# A nanobody against RadC, substitution by substitution

How do you get a protein to grip a patch that is greasy in some places and charged in others? Hydrophobic side chains gain by being buried, but polar groups pay for leaving water unless they find a partner. That is our problem with RadC, a DNA repair protein from Flavobacteriaceae, where the site combines hydrophobic strand residues with polar loops and helices.

Here is the target, possibly a single domain of the protein: MFYQNWDIDQLYLQESFKVMLLNNANRVKGIFEVSKGGITGTLVDVRIIFGVALKSMTTAMILAHNHPSGTLKPSMPDRTLTVKIQKAAEFLDIKLLDHLIISPYSEYFSFADEGIL

And here is our starting binder, a nanobody: EVQLVESGGGLVQAGGSLGLSCSASGLRSGILIMGWYRQAPGKQREFVARIIGKSTINYADTVKGRFTISRDNAKNTVYLQMNSLKPEDTAVYYCSSIDLDFDEYWGQGTLVTVSS

The predicted pose of the binder on its target:
């Protein structure tokens, strides 16, 4: 008997990009999802990130996104986005503490731990 | 099911030192961030220190140079060494962790009292 030619989950690989917002008086103040869908997360709009951060009186942030494939190595767009966010944060007196890439297998890559932040 | 248990609180004279520890159990995924917060009577809970991943450490300005955070990944334990304690350090100290699913967990707190 012929069934569907492919696993439906493979057609809907989901990548989400999240930002943790921190201030000096509080722990993680909020986690918000900036984008969903796509394989890389290159659709992240930096203006949205800092619009929320400024309204929240944010002093530090942590970036995180997942690679549904399990690949932990950052892509070139991931690296370019991280540099762009880091520079914007510096101008606004917000510290970018890390950018984390999460796998579905309980593993992660940290830009800070690897010395590229 | 996830439990964070703080220990090491107590009474200490100003200028003294005290070490806190916090053990995590029941975790479903790995720990990404471990940290310490404190709440003094009549005040809001405030950040003290955190470790992100292996190497990124942050301190609140009010404790820099006096407090040291560290972790033992094999034991899922985080420590806070508090030196040169002041009466304003009196608070309930809470351990927190964030796992790889970005879920946040809190301990029950341990009281630190610094007498003048």
């Amino acid at each position: 008997m012929f069934y569907q030619n492919w696993d439906i989950d493979q057609l809907y690989l989901q990548e989400s990009f999240k930002v943790m917002l921190l201030n000096n008086a509080n722990r993680v103040k909020g986690i918000f999802e900036v984008s969903k869908g796509g394989i890389t997360g290159t659709l992240v709009d930096v203006r949205i990130i800092f619009g929320v951060a400024l309204k929240s009186m944010t002093t530090a942030m942590i970036l995180a996104h997942n690679h549904p494939s399990g690949t932990l190595k950052p892509s070139m767009p991931d690296r370019t986005l991280t540099v762009k966010i880091q520079k914007a944060a510096e101008f606004l007196d917000i510290k970018l503490l890390d950018h984390l890439i999460i796998s579905p297998y309980s593993e992660y890559f940290s830009f800070a731990d690897e010395g590229i932040l | 099911e996830v439990q964070l248990v703080e220990s090491g609180g107590g009474l200490v004279q100003a200028g003294g030192s005290l070490g806190l520890s916090c053990s995590a159990s029941g975790l479903r995924s790995g720990i990404l961030i471990m940290g310490w917060y404190r709440q003094a009577p009549g005040k809001q809970r405030e950040f003290v220190a955190r470790i992100i991943g292996k190497s990124t450490i942050n301190y609140a300005d009010t404790v820099k140079g006096r407090f040291t955070i560290s972790r033992d990944n094999a034991k899922n334990t985080v420590y806070l060494q508090m030196n040169s304690l002041k009466p304003e350090d009196t608070a309930v100290y809470y351990c927190s962790s964030i796992d790889l699913d970005f879920d946040e967990y809190w301990g029950q707190g341990t009281l630190v009292t610094v007498s003048s």

I number residues sequentially along each chain, without an antibody numbering scheme. Every structure and binding effect here is a model prediction, and experiments might disagree. Each mutant is built from the best design so far, the parent sequence, and compared with it.

## Gly53 to Asp

We begin with Gly53 to Asp, in the binder's CDR2. The glycine only grazes the target's Tyr108 and Asp113.

In our computational screen, this substitution is predicted to weaken binding greatly. No reliable bound structure emerges, so I have no new contacts to describe. Plausibly the side chain is too big for this spot, and its charge repels Asp113. We keep glycine.

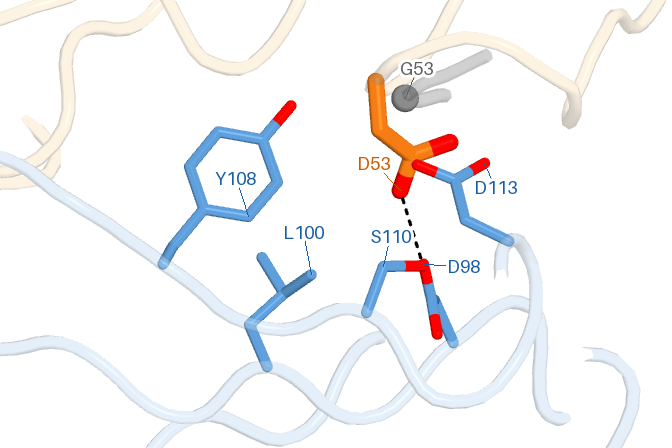
Gly53 to Asp near the target's Tyr108 and Asp113, with the old side chain gray, the new one orange and target residues blue. Only one of the repeated predictions is pictured each time, with dashes for its possible hydrogen bonds; some don't hold up in repeat predictions, and the text doesn't count them.

## Leu100 to Ile

Now take the binder's Leu100 to Ile. This CDR3 leucine rests on the target's Ser106 and Tyr108.

Versus the parent sequence, the mutant is probably an equally good binder. Isoleucine keeps both contacts and adds the target's Ile102, and a few contacts appear elsewhere. Either hydrophobic shape seems to serve, and leucine stays.

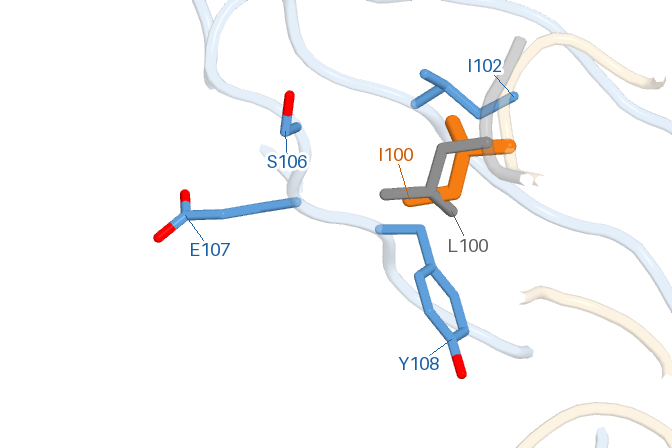
Leu100 to Ile, with the target's Ile102, Ser106 and Tyr108.

## Glu104 to Lys

Glu104 to Lys reverses a charge in CDR3. The glutamate lies against the target's Arg27 and forms a salt bridge with it.

Predicted affinity here is severely compromised. The model cannot place the binder with confidence, likely because an attraction to Arg27 has become a repulsion. Glutamate remains.

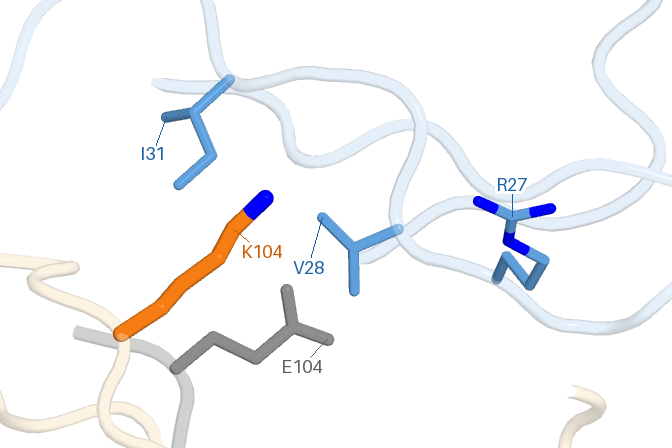
Glu104 to Lys, with the target's Arg27, Val28 and Ile31.

## Leu32 to Tyr and Asp101 to Leu

This mutant pairs Leu32 to Tyr in CDR1 with Asp101 to Leu in CDR3. Leu32 touches the target's Leu100 and Tyr108, while Asp101 has no lasting partner.

Together, the substitutions are predicted to strengthen binding. Tyr32 lies against the target's Ile62 and Leu100 and hydrogen-bonds to its Asp98. Leu101 meets the target's Trp6 and Ile8, with a backbone-to-backbone hydrogen bond to Trp6. The binder's Tyr37, Phe47 and Arg50 also engage the target's Asn26, although Asn58 loses its contact and Glu104 its salt bridge.

Both new side chains appear to suit their surroundings, but this mutant cannot divide the credit. It becomes the parent sequence.

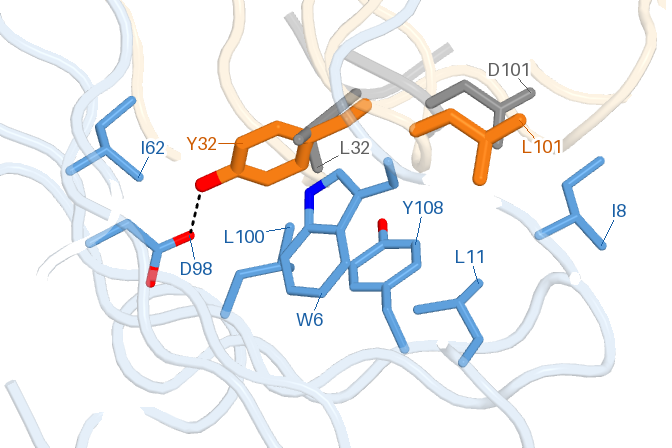
Leu32 to Tyr and Asp101 to Leu, with the target's Trp6, Ile8, Ile62, Asp98 and Leu100.

## Glu104 to Ile

We return to CDR3 for Glu104 to Ile. In this parent sequence, the glutamate merely brushes the target's Tyr3 and Val28.

The mutant is probably the weaker binder. Isoleucine settles against Val28, but the binder's Tyr37 loses touch with the target's Arg27. Considering the lysine result too, I suspect a negative charge helps near Arg27 even without a steady salt bridge. We keep glutamate.

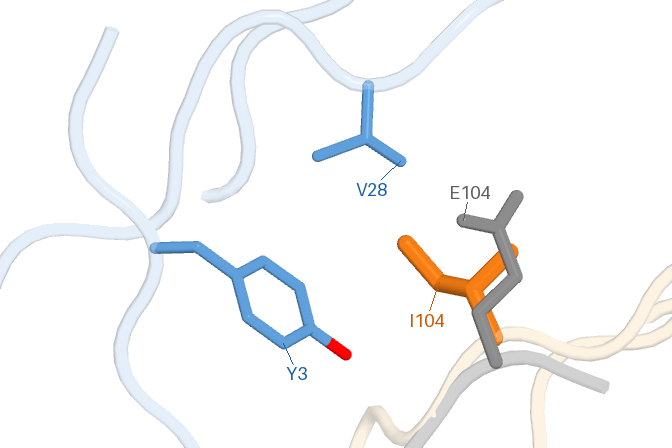
Glu104 to Ile, with the target's Tyr3 and Val28.

## Leu101 to Asn

Leu101 to Asn puts a polar group of similar size where the binder's leucine contacts the target's Trp6 and Ile8.

The predicted affinity is compromised. Asparagine only skims target residues Gln4 to Trp6, the backbone hydrogen bond disappears, and the binder's Phe102 loses Trp6 too. Hydrophobic packing seems to hold this stretch of CDR3 in place, so leucine stays.

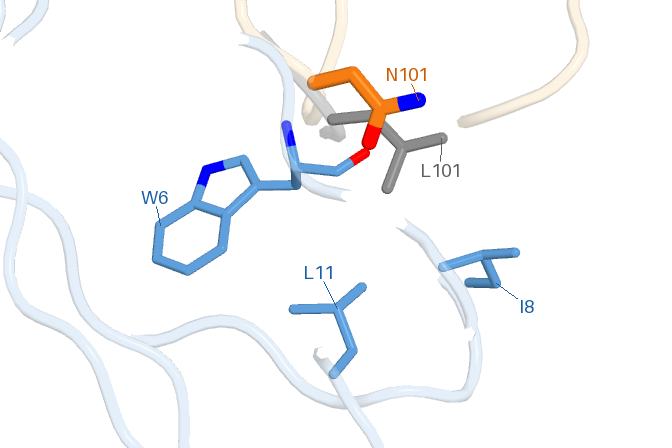
Leu101 to Asn, with the target's Trp6, Ile8 and Leu11.

## Tyr32 to Ser

Tyr32 to Ser keeps a hydroxyl and removes the ring. The binder's tyrosine covers the target's Ile62 and Leu100 and bonds to Asp98.

Our screen predicts that this weakens binding. Serine hardly reaches Leu100, and the binder's Arg50 loses a hydrogen bond to the target's Asn26. New contacts from the binder's Ile33 and Leu101 apparently cannot compensate. The ring probably both covers the surface and delivers the hydroxyl to Asp98, and we retain it.

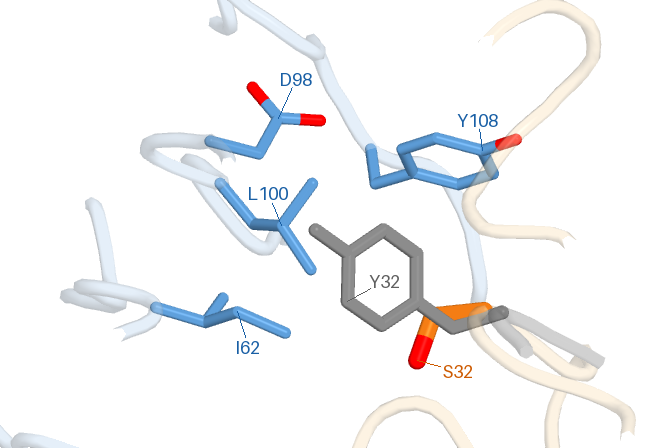
Tyr32 to Ser, with the target's Ile62, Asp98 and Leu100.

## Ile98 to Val

Ile98 to Val trims one carbon from a CDR3 side chain that sits on the target's Met20.

Against the parent sequence, this is probably an equally good binder. Valine makes only glancing contact with Met20, which suggests that close packing here contributes little. The parent sequence is unchanged.

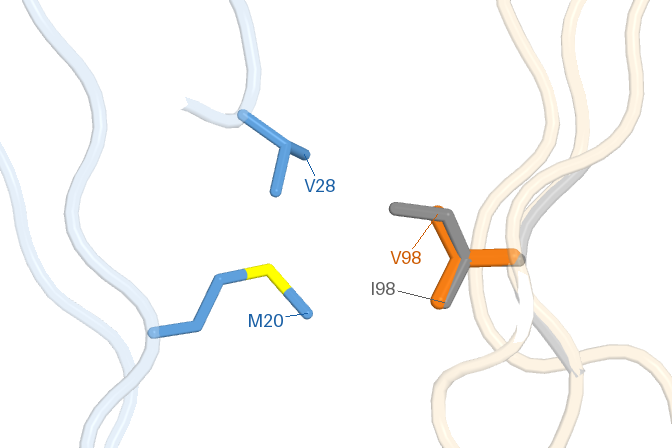
Ile98 to Val, with the target's Met20 and Val28.

## Lys54 to Ile

In CDR2, we change Lys54 to Ile. The lysine lies against the target's Asp113 and hydrogen-bonds to it through the binder's backbone.

Predicted affinity is essentially unaltered. Isoleucine preserves both interactions, so the positive charge looks dispensable, as you might expect for a bond made by the main chain. We continue with lysine.

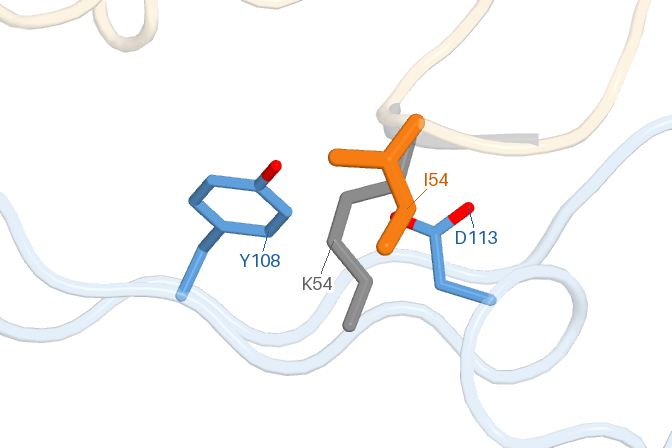
Lys54 to Ile, with the target's Tyr108 and Asp113.

## Ile33 to His

Next comes Ile33 to His in CDR1, where isoleucine lightly touches the target's Met20 and Ile62.

In the screen, this is predicted to weaken binding sharply. Histidine finds no stable target contact, though the binder's Leu101 gains the target's Leu11. Such small contact changes do not explain the loss. Perhaps a polar ring fits badly beside this hydrophobic surface, or disturbs the binder's own packing. Isoleucine stays.

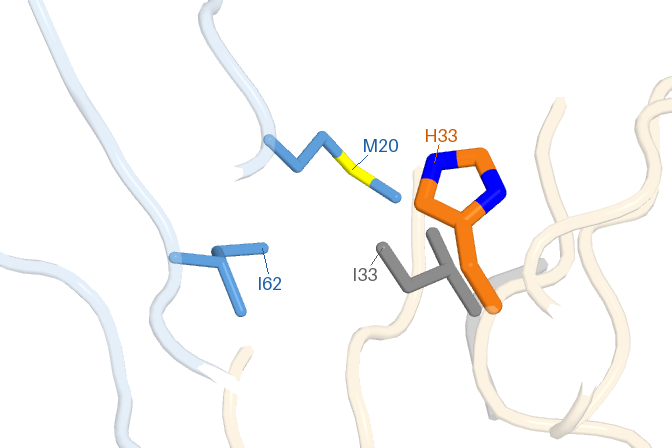
Ile33 to His, with the target's Met20 and Ile62.

## Gly53 to Ala

Gly53 to Ala adds a methyl group where the binder just grazes the target's Tyr108 and Asp113.

Versus the parent sequence, the alanine mutant is probably the stronger binder. The methyl now rests on Tyr108, seemingly filling a small gap without the bulk or charge of aspartate. We carry Ala53 forward.

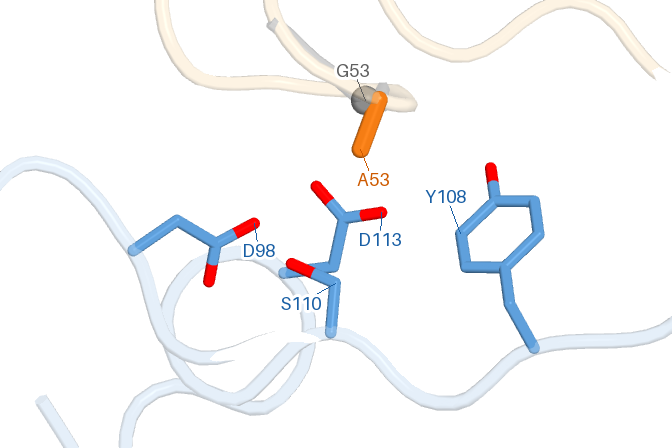
Gly53 to Ala, with the target's Tyr108, Ser110 and Asp113.

## Ala53 to Tyr and Asp103 to Thr

Here we combine Ala53 to Tyr with Asp103 to Thr. Ala53 touches the target's Tyr108, and Asp103, in CDR3, contacts and hydrogen-bonds to the target's Asn5.

Predicted affinity is badly compromised. Tyr53 presses on Tyr108 and Asp113, while Thr103 retains a hydrogen bond to Asn5. The binder's Ser55 loses its backbone bond to Asp113, and its Leu100 leaves the target's Ser106. Crowding by the tyrosine is plausible, but we cannot separate the two substitutions. Neither is kept.

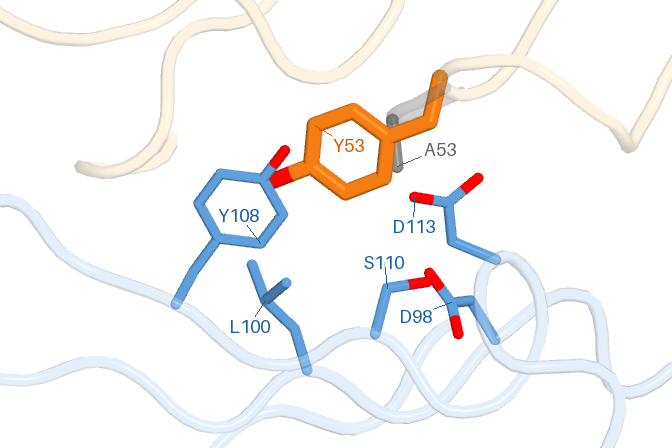
Ala53 to Tyr, with the target's Tyr108, Ser110 and Asp113.

## Lys54 to Arg

Lys54 to Arg preserves the charge of the binder residue that lies on the target's Asp113 and bonds to it through the backbone.

This substitution is predicted to leave binding about the same. Arginine repeats both interactions, just as isoleucine does, so the backbone seems to matter more than the side chain. Lysine remains.

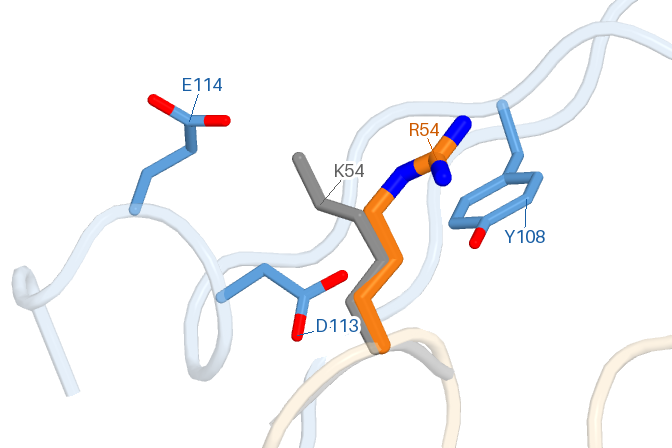
Lys54 to Arg, with the target's Tyr108, Asp113 and Glu114.

## Tyr32 to Leu

Tyr32 to Leu restores the binder's starting residue, replacing the ring that contacts the target's Ile62, Leu100 and Asp98.

Beside the parent sequence, this is probably a much weaker binder. Of those partners, leucine keeps only Leu100, and contacts gained by other binder residues apparently do not compensate. This isolates the value of Tyr32 in the current design. Serine offers a hydroxyl and leucine offers hydrophobic bulk, but the site seems to want both, with tyrosine's reach. Tyrosine stays.

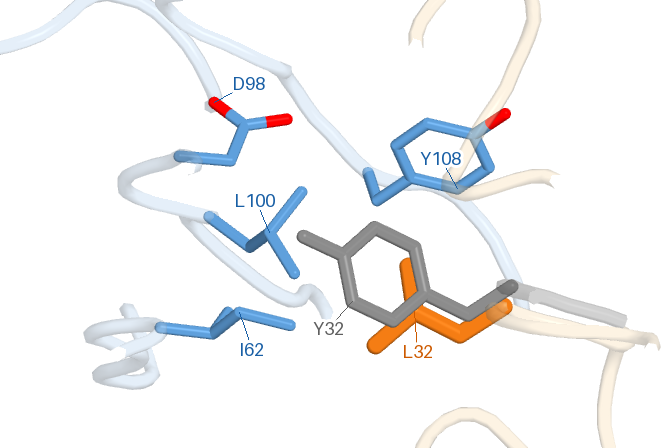
Tyr32 to Leu, with the target's Ile62, Asp98 and Leu100.

## Ile33 to Leu and Phe102 to Tyr

Now consider Ile33 to Leu with Phe102 to Tyr. Ile33 brushes the target's Met20 and Ile62. Phe102, in CDR3, nestles among the target's Trp6, Met20, Ile31, Ala64 and Leu100.

Modelled affinity is severely compromised. Leu33 grazes only Ile62, and Tyr102 keeps the phenylalanine's partners except Leu100. Burying a hydroxyl without a hydrogen-bond partner could be costly, but position 33 is also sensitive, so either substitution might be responsible. We take neither.

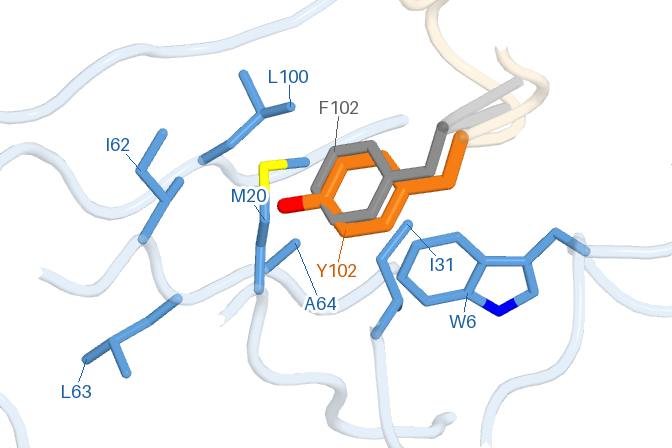
Phe102 to Tyr, with the target's Trp6, Met20, Ile31, Ala64 and Leu100.

## Asp103 to Lys

Asp103 to Lys reverses the charge of the CDR3 residue that touches and hydrogen-bonds to the target's Asn5.

Our screen predicts that this strengthens binding. Lysine still lies against Asn5, but the hydrogen bond goes, as does the contact between the binder's Phe102 and the target's Leu100. The contacts do not account for the gain, and longer-range electrostatics is only a guess. Lys103 joins the parent sequence.

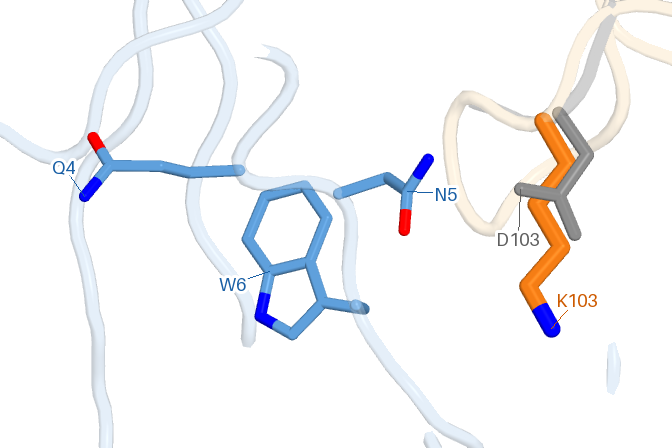
Asp103 to Lys, with the target's Gln4, Asn5 and Trp6.

## Ala53 to His

With Ala53 to His, a polar ring replaces the binder's methyl against the target's Tyr108.

Versus the parent sequence, this mutant is probably a far weaker binder. Histidine contacts and hydrogen-bonds to both Tyr108 and Asp113, yet the binder's Lys54 and Ser55 lose their backbone bonds to Asp113. I infer that a large side chain pushes the loop out of position, costing more than its own bonds repay. We keep alanine.

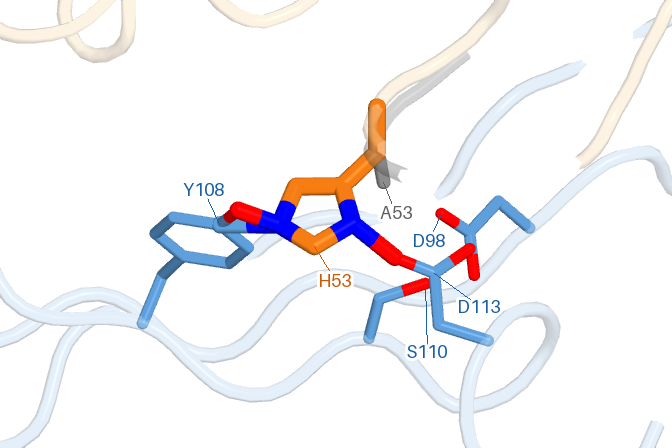
Ala53 to His, with the target's Tyr108, Ser110 and Asp113.

## What this target wants

The best design carries Tyr32, Ala53, Leu101 and Lys103. It is predicted to bind far better than the starting nanobody, with a confidently modelled interface.

Here is its sequence: EVQLVESGGGLVQAGGSLGLSCSASGLRSGIYIMGWYRQAPGKQREFVARIIAKSTINYADTVKGRFTISRDNAKNTVYLQMNSLKPEDTAVYYCSSIDLLFKEYWGQGTLVTVSS

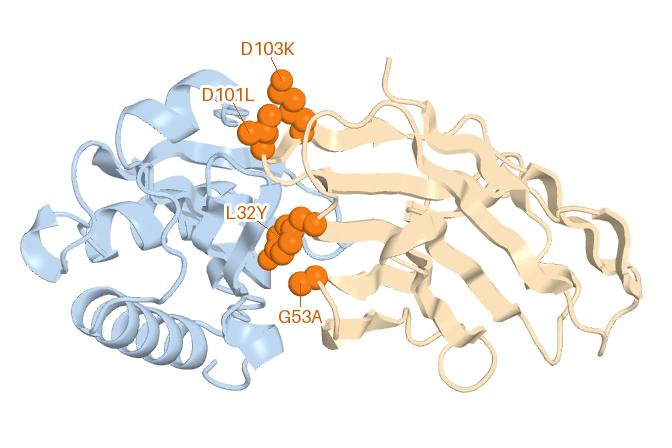
The final complex, with the target pale blue, the binder pale orange and the side chains that differ from the start as orange spheres.

The predictions favor a tyrosine at binder position 32, spanning the target's Ile62 and Leu100 to reach Asp98. In CDR3, they favor hydrophobic Leu101 against the target's Trp6, Ile8 and Leu11, with Phe102 beside Met20, Ile31 and Ala64. In CDR2, they favor a small alanine at 53 against the target's Tyr108, leaving the backbone of 54 and 55 free to bond to Asp113. The binder's Tyr37, Phe47, Arg50 and Trp106 complete the interface around the target's Asn26 and Arg27, though none is varied here.

Lysine is preferred to aspartate at binder position 103, for unclear reasons, while positions 54, 98 and 100 tolerate the replacements tried. The predictions argue for keeping Ile33 and Glu104, and for avoiding bulk or negative charge at 53, a polar side chain at 101 and, emphatically, positive charge at 104 near the target's Arg27.